Edits to a minibinder against a UPF0033 domain-containing protein

The target was a UPF0033 domain-containing protein from a marine sediment metagenome.

Target sequence: MGGQEGDKTVVDVRGHACPMPIIKTSIAMKKAKSGEVFEVLANDEVFRNDIKAWCEKTRNTMERLEINGDETIATIIKK

Starting binder: SSDLLERFYSLFKSYAHLMRTEEDREILEALPEVLKLMISRMKEEGDDEEARRIARNMLNYIKKLSKRNEVFRELYEDLKKVL

Modelled complex:
Amino acid sequence: MGGQEGDKTVVDVRGHACPMPIIKTSIAMKKAKSGEVFEVLANDEVFRNDIKAWCEKTRNTMERLEINGDETIATIIKK
Amino acid sequence: SSDLLERFYSLFKSYAHLMRTEEDREILEALPEVLKLMISRMKEEGDDEEARRIARNMLNYIKKLSKRNEVFRELYEDLKKVL
Repeated sequence: MGGQEGDKTVVDVRGHACPMPIIKTSIAMKKAKSGEVFEVLANDEVFRNDIKAWCEKTRNTMERLEINGDETIATIIKK
Repeated sequence: SSDLLERFYSLFKSYAHLMRTEEDREILEALPEVLKLMISRMKEEGDDEEARRIARNMLNYIKKLSKRNEVFRELYEDLKKVL
């Protein structure tokens, strides 16, 4: 049984500058169901602070924030 | 300054109800909330240069959208007057 059920949605906003990564994330999250898991990929250097503030404001849960140089992977659970 | 972003926020809100397609409405509804977040951050950090950079990036994004929908062209022209 090698398959894994996927309900994670990937939002790839690498190559975009502020505020586009957050705009695109917000649009994708608006379409999501409660409990749906999102993985946002960004490489704009201010994204880590923007996405933290966005989750706090929208009350979505940031499950994980992985930072490697200028790359950020944010795992977010839709409230 | 955050005043610039607040003027952008006001304009985004005033155009949101004019959208006819779900995609355009979603875009225009997301922008005010994102801008509100940025205004809050600017008040904490007091960085007028960052506020102008954000405003210019948003203006460029709306300019791209104006190619496919006249409501965005009207919004773009109004936003340009604020800058």

All structures and binding effects described here were computed, and none was measured.

Design 1. L31D was annotated as reducing predicted affinity relative to the starting binder, the first parent sequence. Leu31, in binder helix 2, had rested against target Ile23, and the aspartate variant could not be placed reliably on the target. Burying a charge against that hydrocarbon side chain was probably costly.

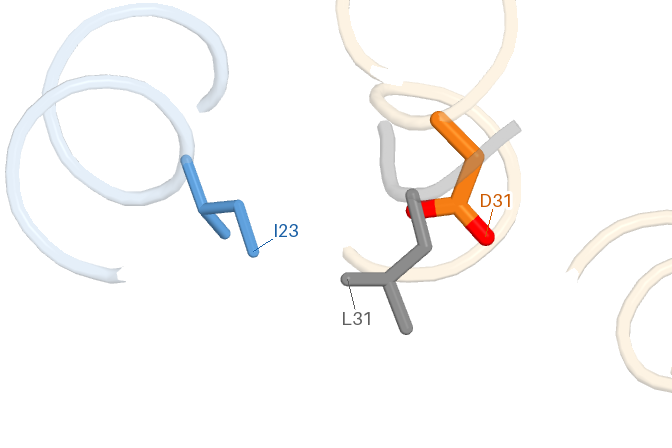
L31D beside target Ile23, with the old side chain gray, the new one orange and target residues blue. Each close-up shows one of several predicted models, with close polar atoms joined by dashes; a bond that most other predictions lack is treated as absent in the text.

Design 2. The M58Q variant seemed, in the model, to bind less strongly than the parent sequence. Met58, in binder helix 3, had contacted target Pro19, whereas glutamine gave no dependable complex. A polar amide may have been a poor substitute for a nonpolar side chain beside the proline ring.

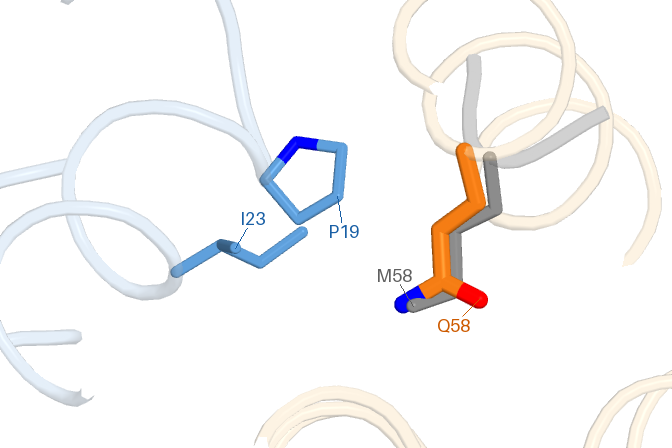
M58Q with target Pro19 and Ile23.

Design 3. Applied to this binder, R53M was predicted to be neutral for binding and was not kept. Neither arginine nor methionine at this helix 3 position made lasting contact with the target, which plausibly explained why removing the charge mattered little.

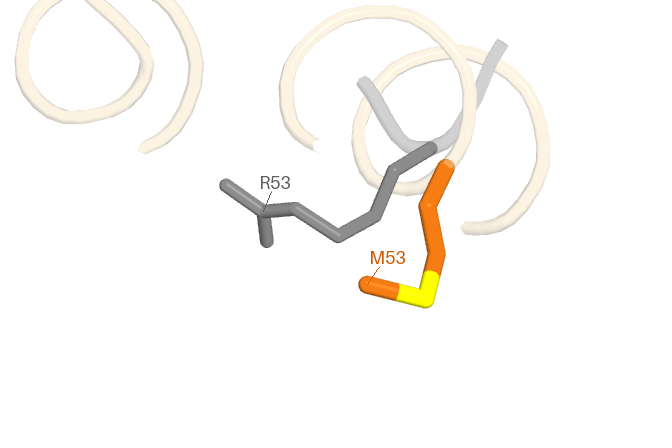
R53M, with the old binder overlaid on the new pose and no target residue close enough to draw.

Design 4. With I27V, predicted target engagement was comparable to that of the parent sequence, which was retained. Binder Ile27, in helix 2, had grazed the target's own Ile27, while the shorter valine met target Ile23 in a shifted pose. Binder Arg7 gained a salt bridge to target Asp44, and binder Phe8 and Leu11 reached target Pro19. Binder Met58 and Tyr61 left target Pro19 and Met20, respectively, so gains and losses may have cancelled.

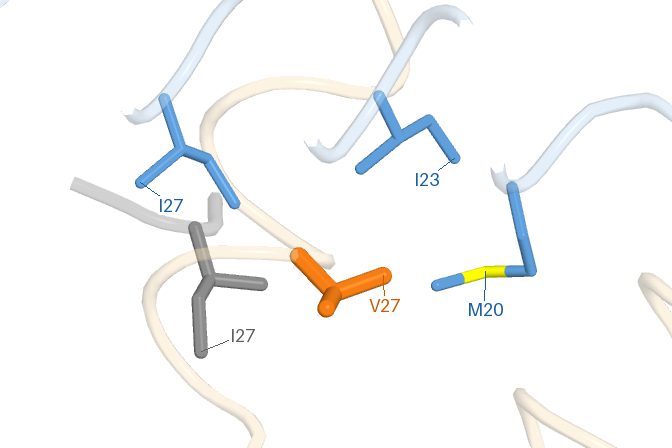
I27V with target Met20, Ile23 and Ile27.

Design 5. The computed annotation for K36R was affinity-neutral, and the edit was dropped. Neither positive side chain at this helix 2 position held a target contact. Elsewhere, binder Phe8 met target Pro19, binder Tyr15 met target Met20, and binder Glu23 paired with target Lys24, perhaps offsetting the lost contacts of binder Met58 and Tyr61.

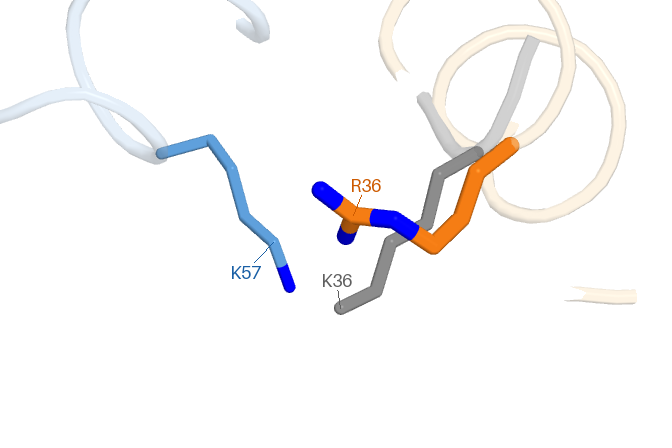
K36R with target Lys57.

Design 6. E26W appeared to give weaker predicted binding than the parent sequence. Glu26, in binder helix 2, had formed a salt bridge with target Lys31, and with tryptophan the binder's placement became uncertain. The bulky, neutral ring could not replace the charge pair, a likely cause of the decline.

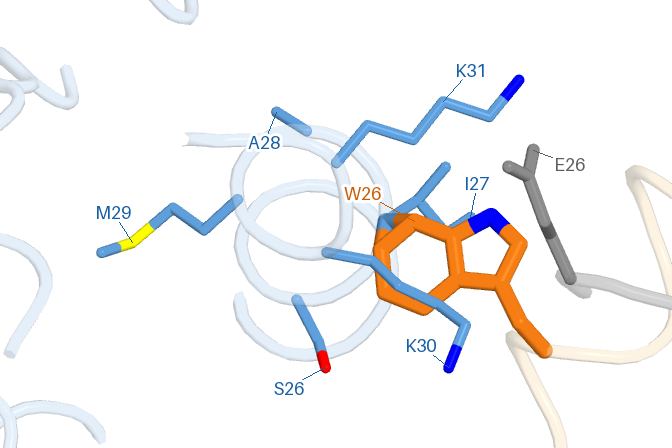
E26W with target residues Ser26 through Lys31.

Design 7. V34L was predicted to be detrimental to binding. Val34, in binder helix 2, had nestled against target Ile22 and Ile23, but leucine yielded no reliable arrangement. Since both are hydrophobic, the result suggested a snug site with little room for a longer, differently branched side chain.

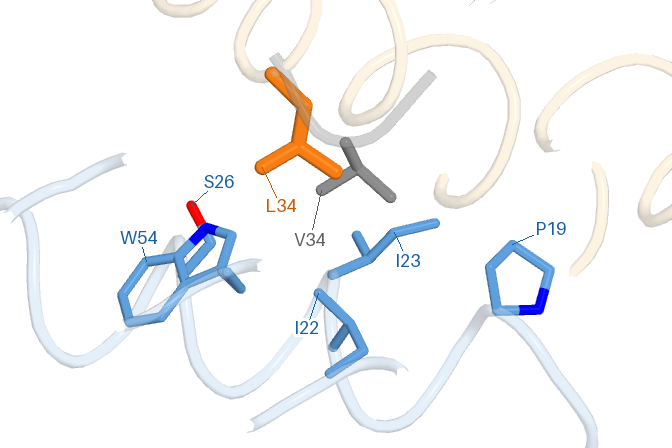
V34L with target Pro19, Ile22, Ile23, Ser26 and Trp54.

Design 8. E29P reduced modelled target engagement relative to the parent sequence. Glu29, in binder helix 2, had only brushed target Lys30, and the variant lacked a well-defined binding mode. So slight a contact explained little, although proline, with no backbone amide hydrogen, may have disturbed the helix.

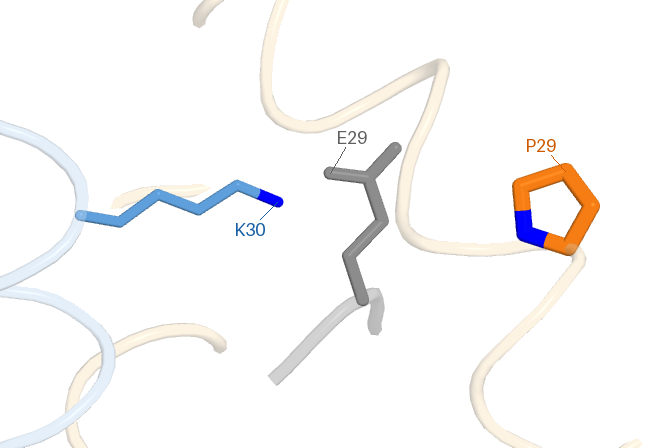
E29P overlaid on the earlier design's pose, with target Lys30.

Design 9. E26P was annotated as affinity-reducing in the prediction. It removed the binder carboxylate that paired with target Lys31, and no trustworthy complex emerged. As with tryptophan, losing the salt bridge was a plausible cause, possibly compounded by strain in helix 2.

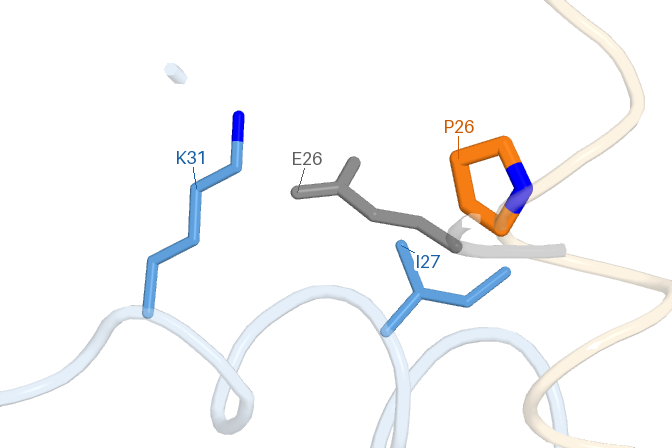
E26P with target Ile27 and Lys31.

Design 10. By prediction, the L31R variant seemed to bind less strongly than the parent sequence. Binder Leu31 had covered target Ile23, while arginine left the docking unresolved. Both charges had now fared poorly here, suggesting that this patch needed a nonpolar partner.

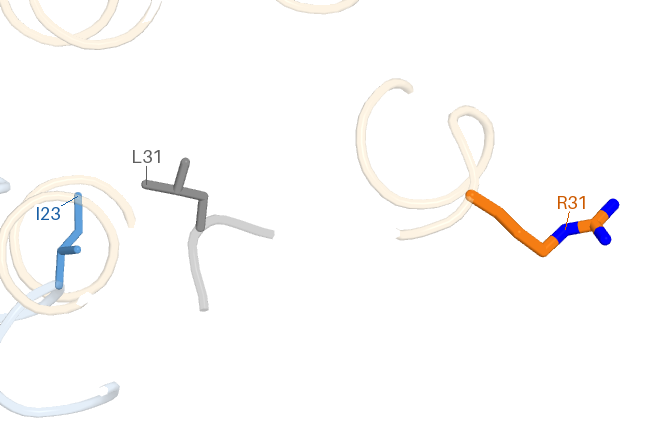
L31R overlaid on the earlier design's pose, with target Ile23.

Design 11. Applied to the parent sequence, E29W was predicted to harm binding. The glancing contact of binder Glu29 with target Lys30 gave way to an uncertain complex. Contacts again explained little, but tryptophan and proline both removed a negative charge that may have been attracted to the target's nearby lysines.

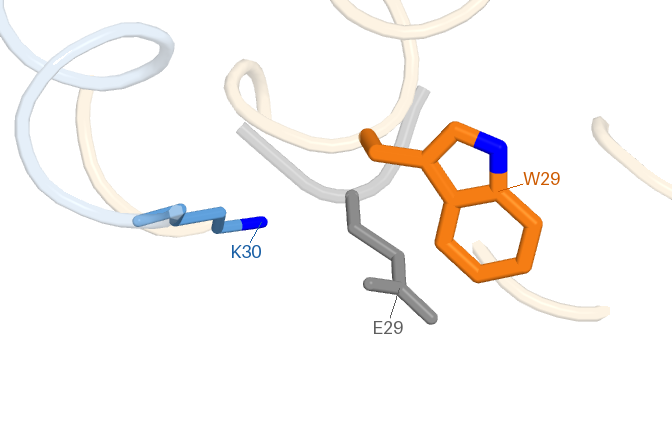
E29W with target Lys30.

Design 12. M38Y greatly improved predicted target engagement, and the variant became the parent sequence. Met38, in binder helix 2, had contacted only target Cys18. Tyrosine lay against target Cys18, Pro19 and Asp50 and hydrogen-bonded to Asp50, so its ring and hydroxyl probably suited a site where a nonpolar loop met an acidic helix residue. Binder Arg7 also gained packing and a backbone hydrogen bond at target Cys18, and binder Phe8 reached target Pro19, while binder Met58 and Tyr61 lost their contacts.

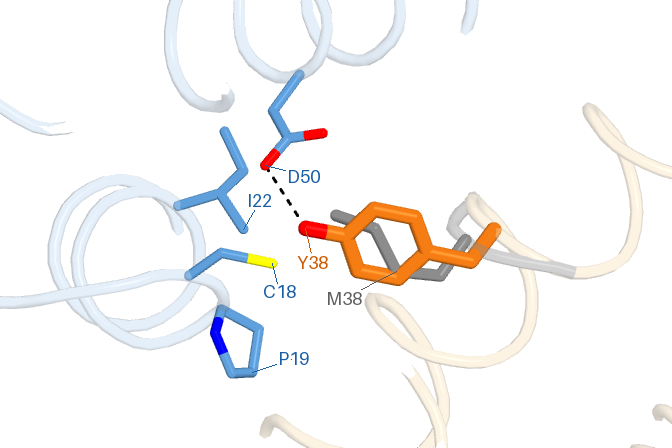
M38Y with target Cys18, Pro19, Ile22 and Asp50.

Design 13. The computed annotation for E26I was strongly affinity-reducing. In the new parent sequence, binder Glu26 had leaned on target Ile27 while pairing with target Lys31, and the isoleucine variant had no reliable placement. A hydrophobic side chain apparently could not make up for the salt bridge, which all three replacements had removed.

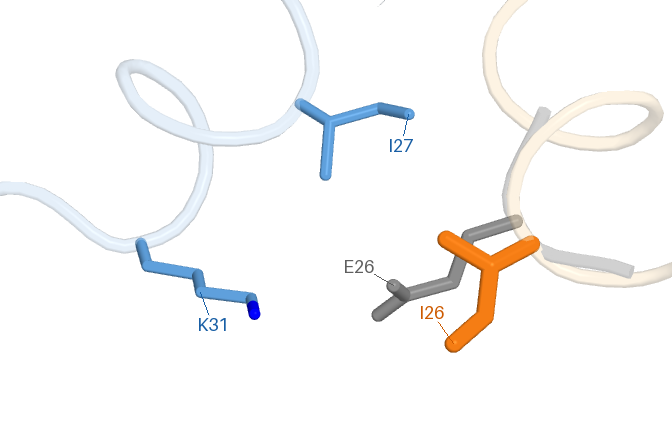
E26I with target Ile27 and Lys31.

Design 14. The Y38A variant seemed, in the model, to bind far less strongly than the parent sequence. Binder Tyr38 had spanned target Cys18, Pro19 and Asp50, whereas alanine produced no convincing complex. A methyl group presumably left the site unfilled, and it offered no hydrogen bond to the aspartate.

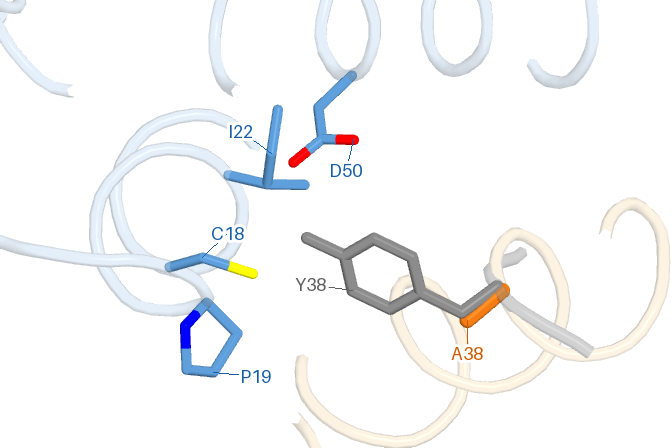
Y38A with target Cys18, Pro19, Ile22 and Asp50.

Design 15. L37F was predicted to be highly beneficial for binding and joined M38Y in the parent sequence. At this helix 2 position, leucine and phenylalanine both contacted target Ala53, Trp54 and Lys57, so the broad aromatic ring probably fitted the same surface more fully. Binder Glu33 gained contact with target Trp54, binder Arg7 moved its packing from target Cys18 to Pro19, and binder Leu11 left target Met20.

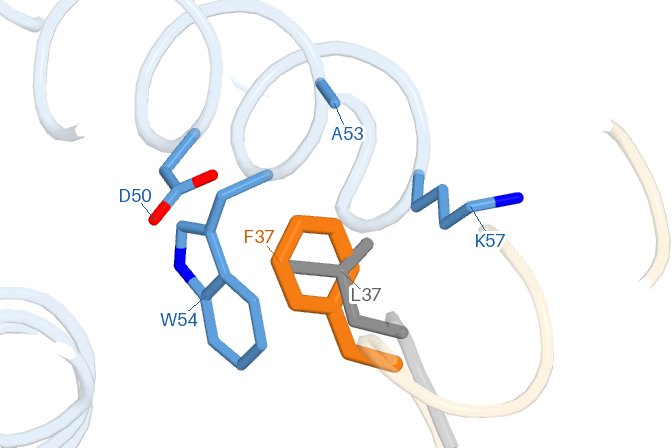
L37F with target Asp50, Ala53, Trp54 and Lys57.

Design 16. With F37S, modelled target engagement fell below that of the parent sequence. Serine kept contact with target Lys57 but lost Ala53 and Trp54, supporting the inference that this surface favored hydrophobic bulk. Binder Arg7 and Glu33 also came away from target Pro19 and Trp54, respectively, although binder Leu11 regained target Met20.

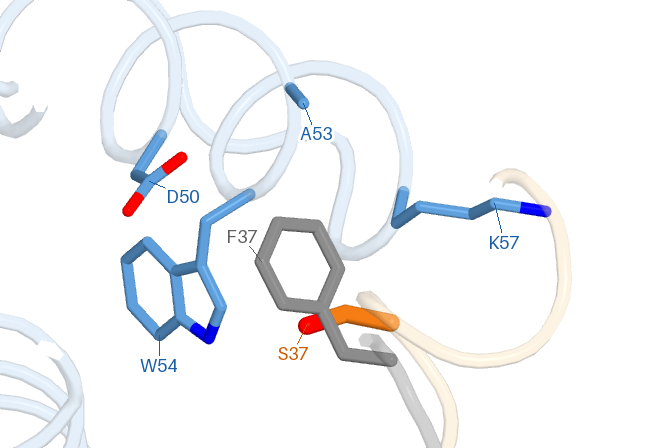
F37S with target Asp50, Ala53, Trp54 and Lys57.

Design 17. I27S was annotated as lowering predicted affinity. In this parent sequence, binder Ile27 had sat against target Ile23, whereas serine only skimmed target Ile23 and Ile27. Given the earlier tolerance of valine, serine was probably too small and polar for these hydrophobic neighbors.

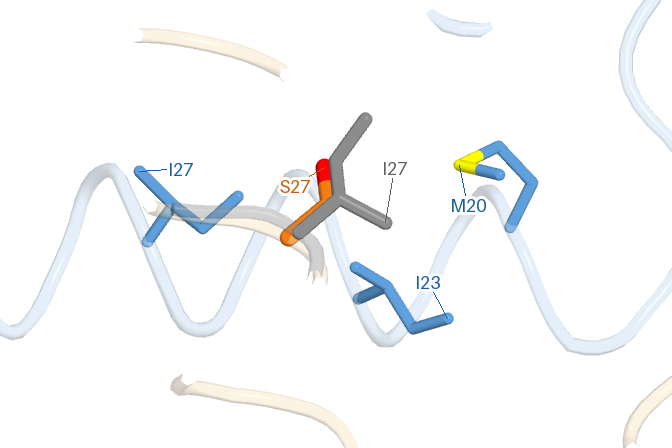
I27S with target Met20, Ile23 and Ile27.

Design 18. L4T appeared to weaken predicted binding relative to the parent sequence. Neither residue at this position in binder helix 1 touched the target consistently, so contacts did not explain the result. Threonine's lower helix propensity was one possible indirect cause.

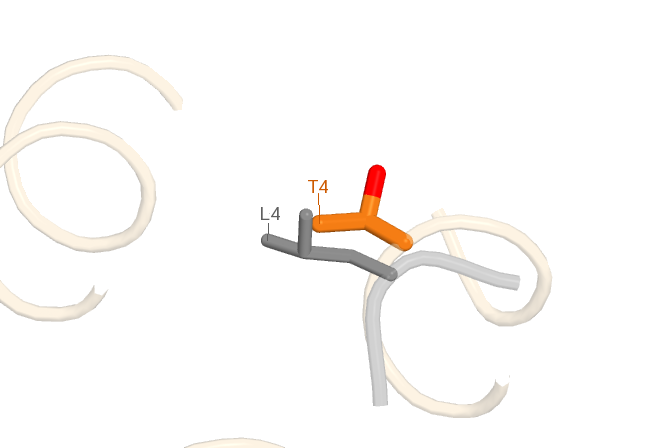
L4T, with no target residue close enough to draw.

Design 19. Applied to this binder, L11Y was predicted to be detrimental to binding. Leu11, in binder helix 1, had contacted target Pro19, and tyrosine reached both Pro19 and Met20. However, binder Arg7 lost its hydrogen bond to the target Cys18 backbone and its contact with Pro19. The larger ring may have displaced interactions worth more than the one it added.

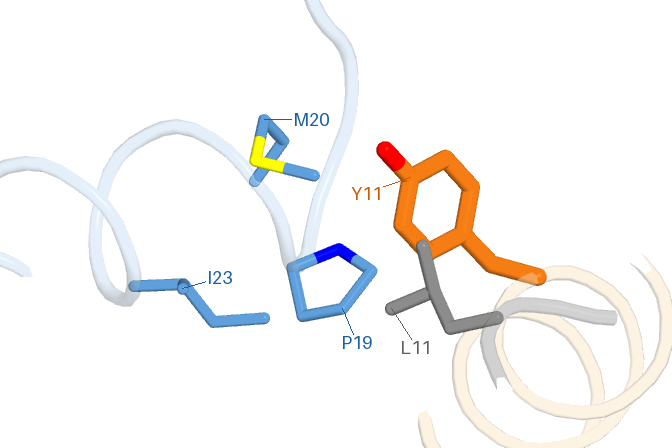
L11Y with target Pro19, Met20 and Ile23.

The best design overall carried L37F+M38Y. It had a confidently modelled interface and was predicted to bind far better than the starting binder.

Final sequence: SSDLLERFYSLFKSYAHLMRTEEDREILEALPEVLKFYISRMKEEGDDEEARRIARNMLNYIKKLSKRNEVFRELYEDLKKVL

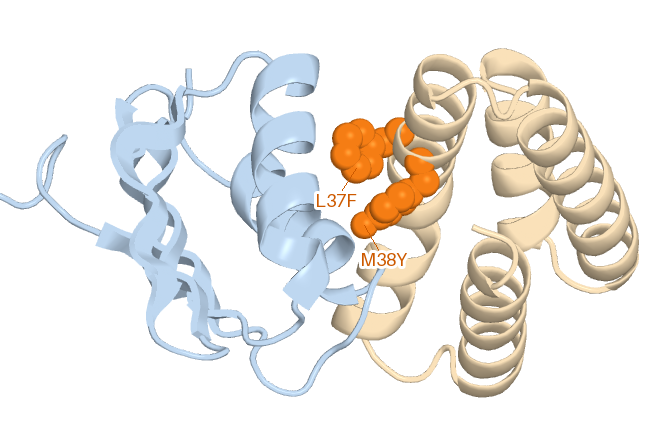
The whole final complex, with the target pale blue, the binder pale orange and the L37F+M38Y side chains as orange spheres.

Against this target, the predictions favored an interface carried by binder helix 2, with two adjacent aromatic residues. Phe37 covered target Ala53, Trp54 and Lys57, while Tyr38 lay on target Cys18 and Pro19 and hydrogen-bonded to Asp50. They also favored aliphatic side chains around target Ile23, supplied by binder Ile27, Leu31 and a compact Val34, and an acidic binder Glu26 opposite target Lys31. Binder Glu23, Arg41 and Glu44 formed further salt bridges with target Lys24, Asp50 and Lys57, respectively, though no edit tested them. From helix 1, binder Arg7, Phe8 and Leu11 gathered around target Pro19, with Arg7 bonding to the target Cys18 backbone.

On the binder, the predictions disfavored charge at position 31, serine at 27 or 37, alanine at 38, extra bulk at 11 or 34, and every tested replacement of Glu26 or Glu29. Polar replacements of Leu4 and, in the starting binder, Met58 were also disfavored.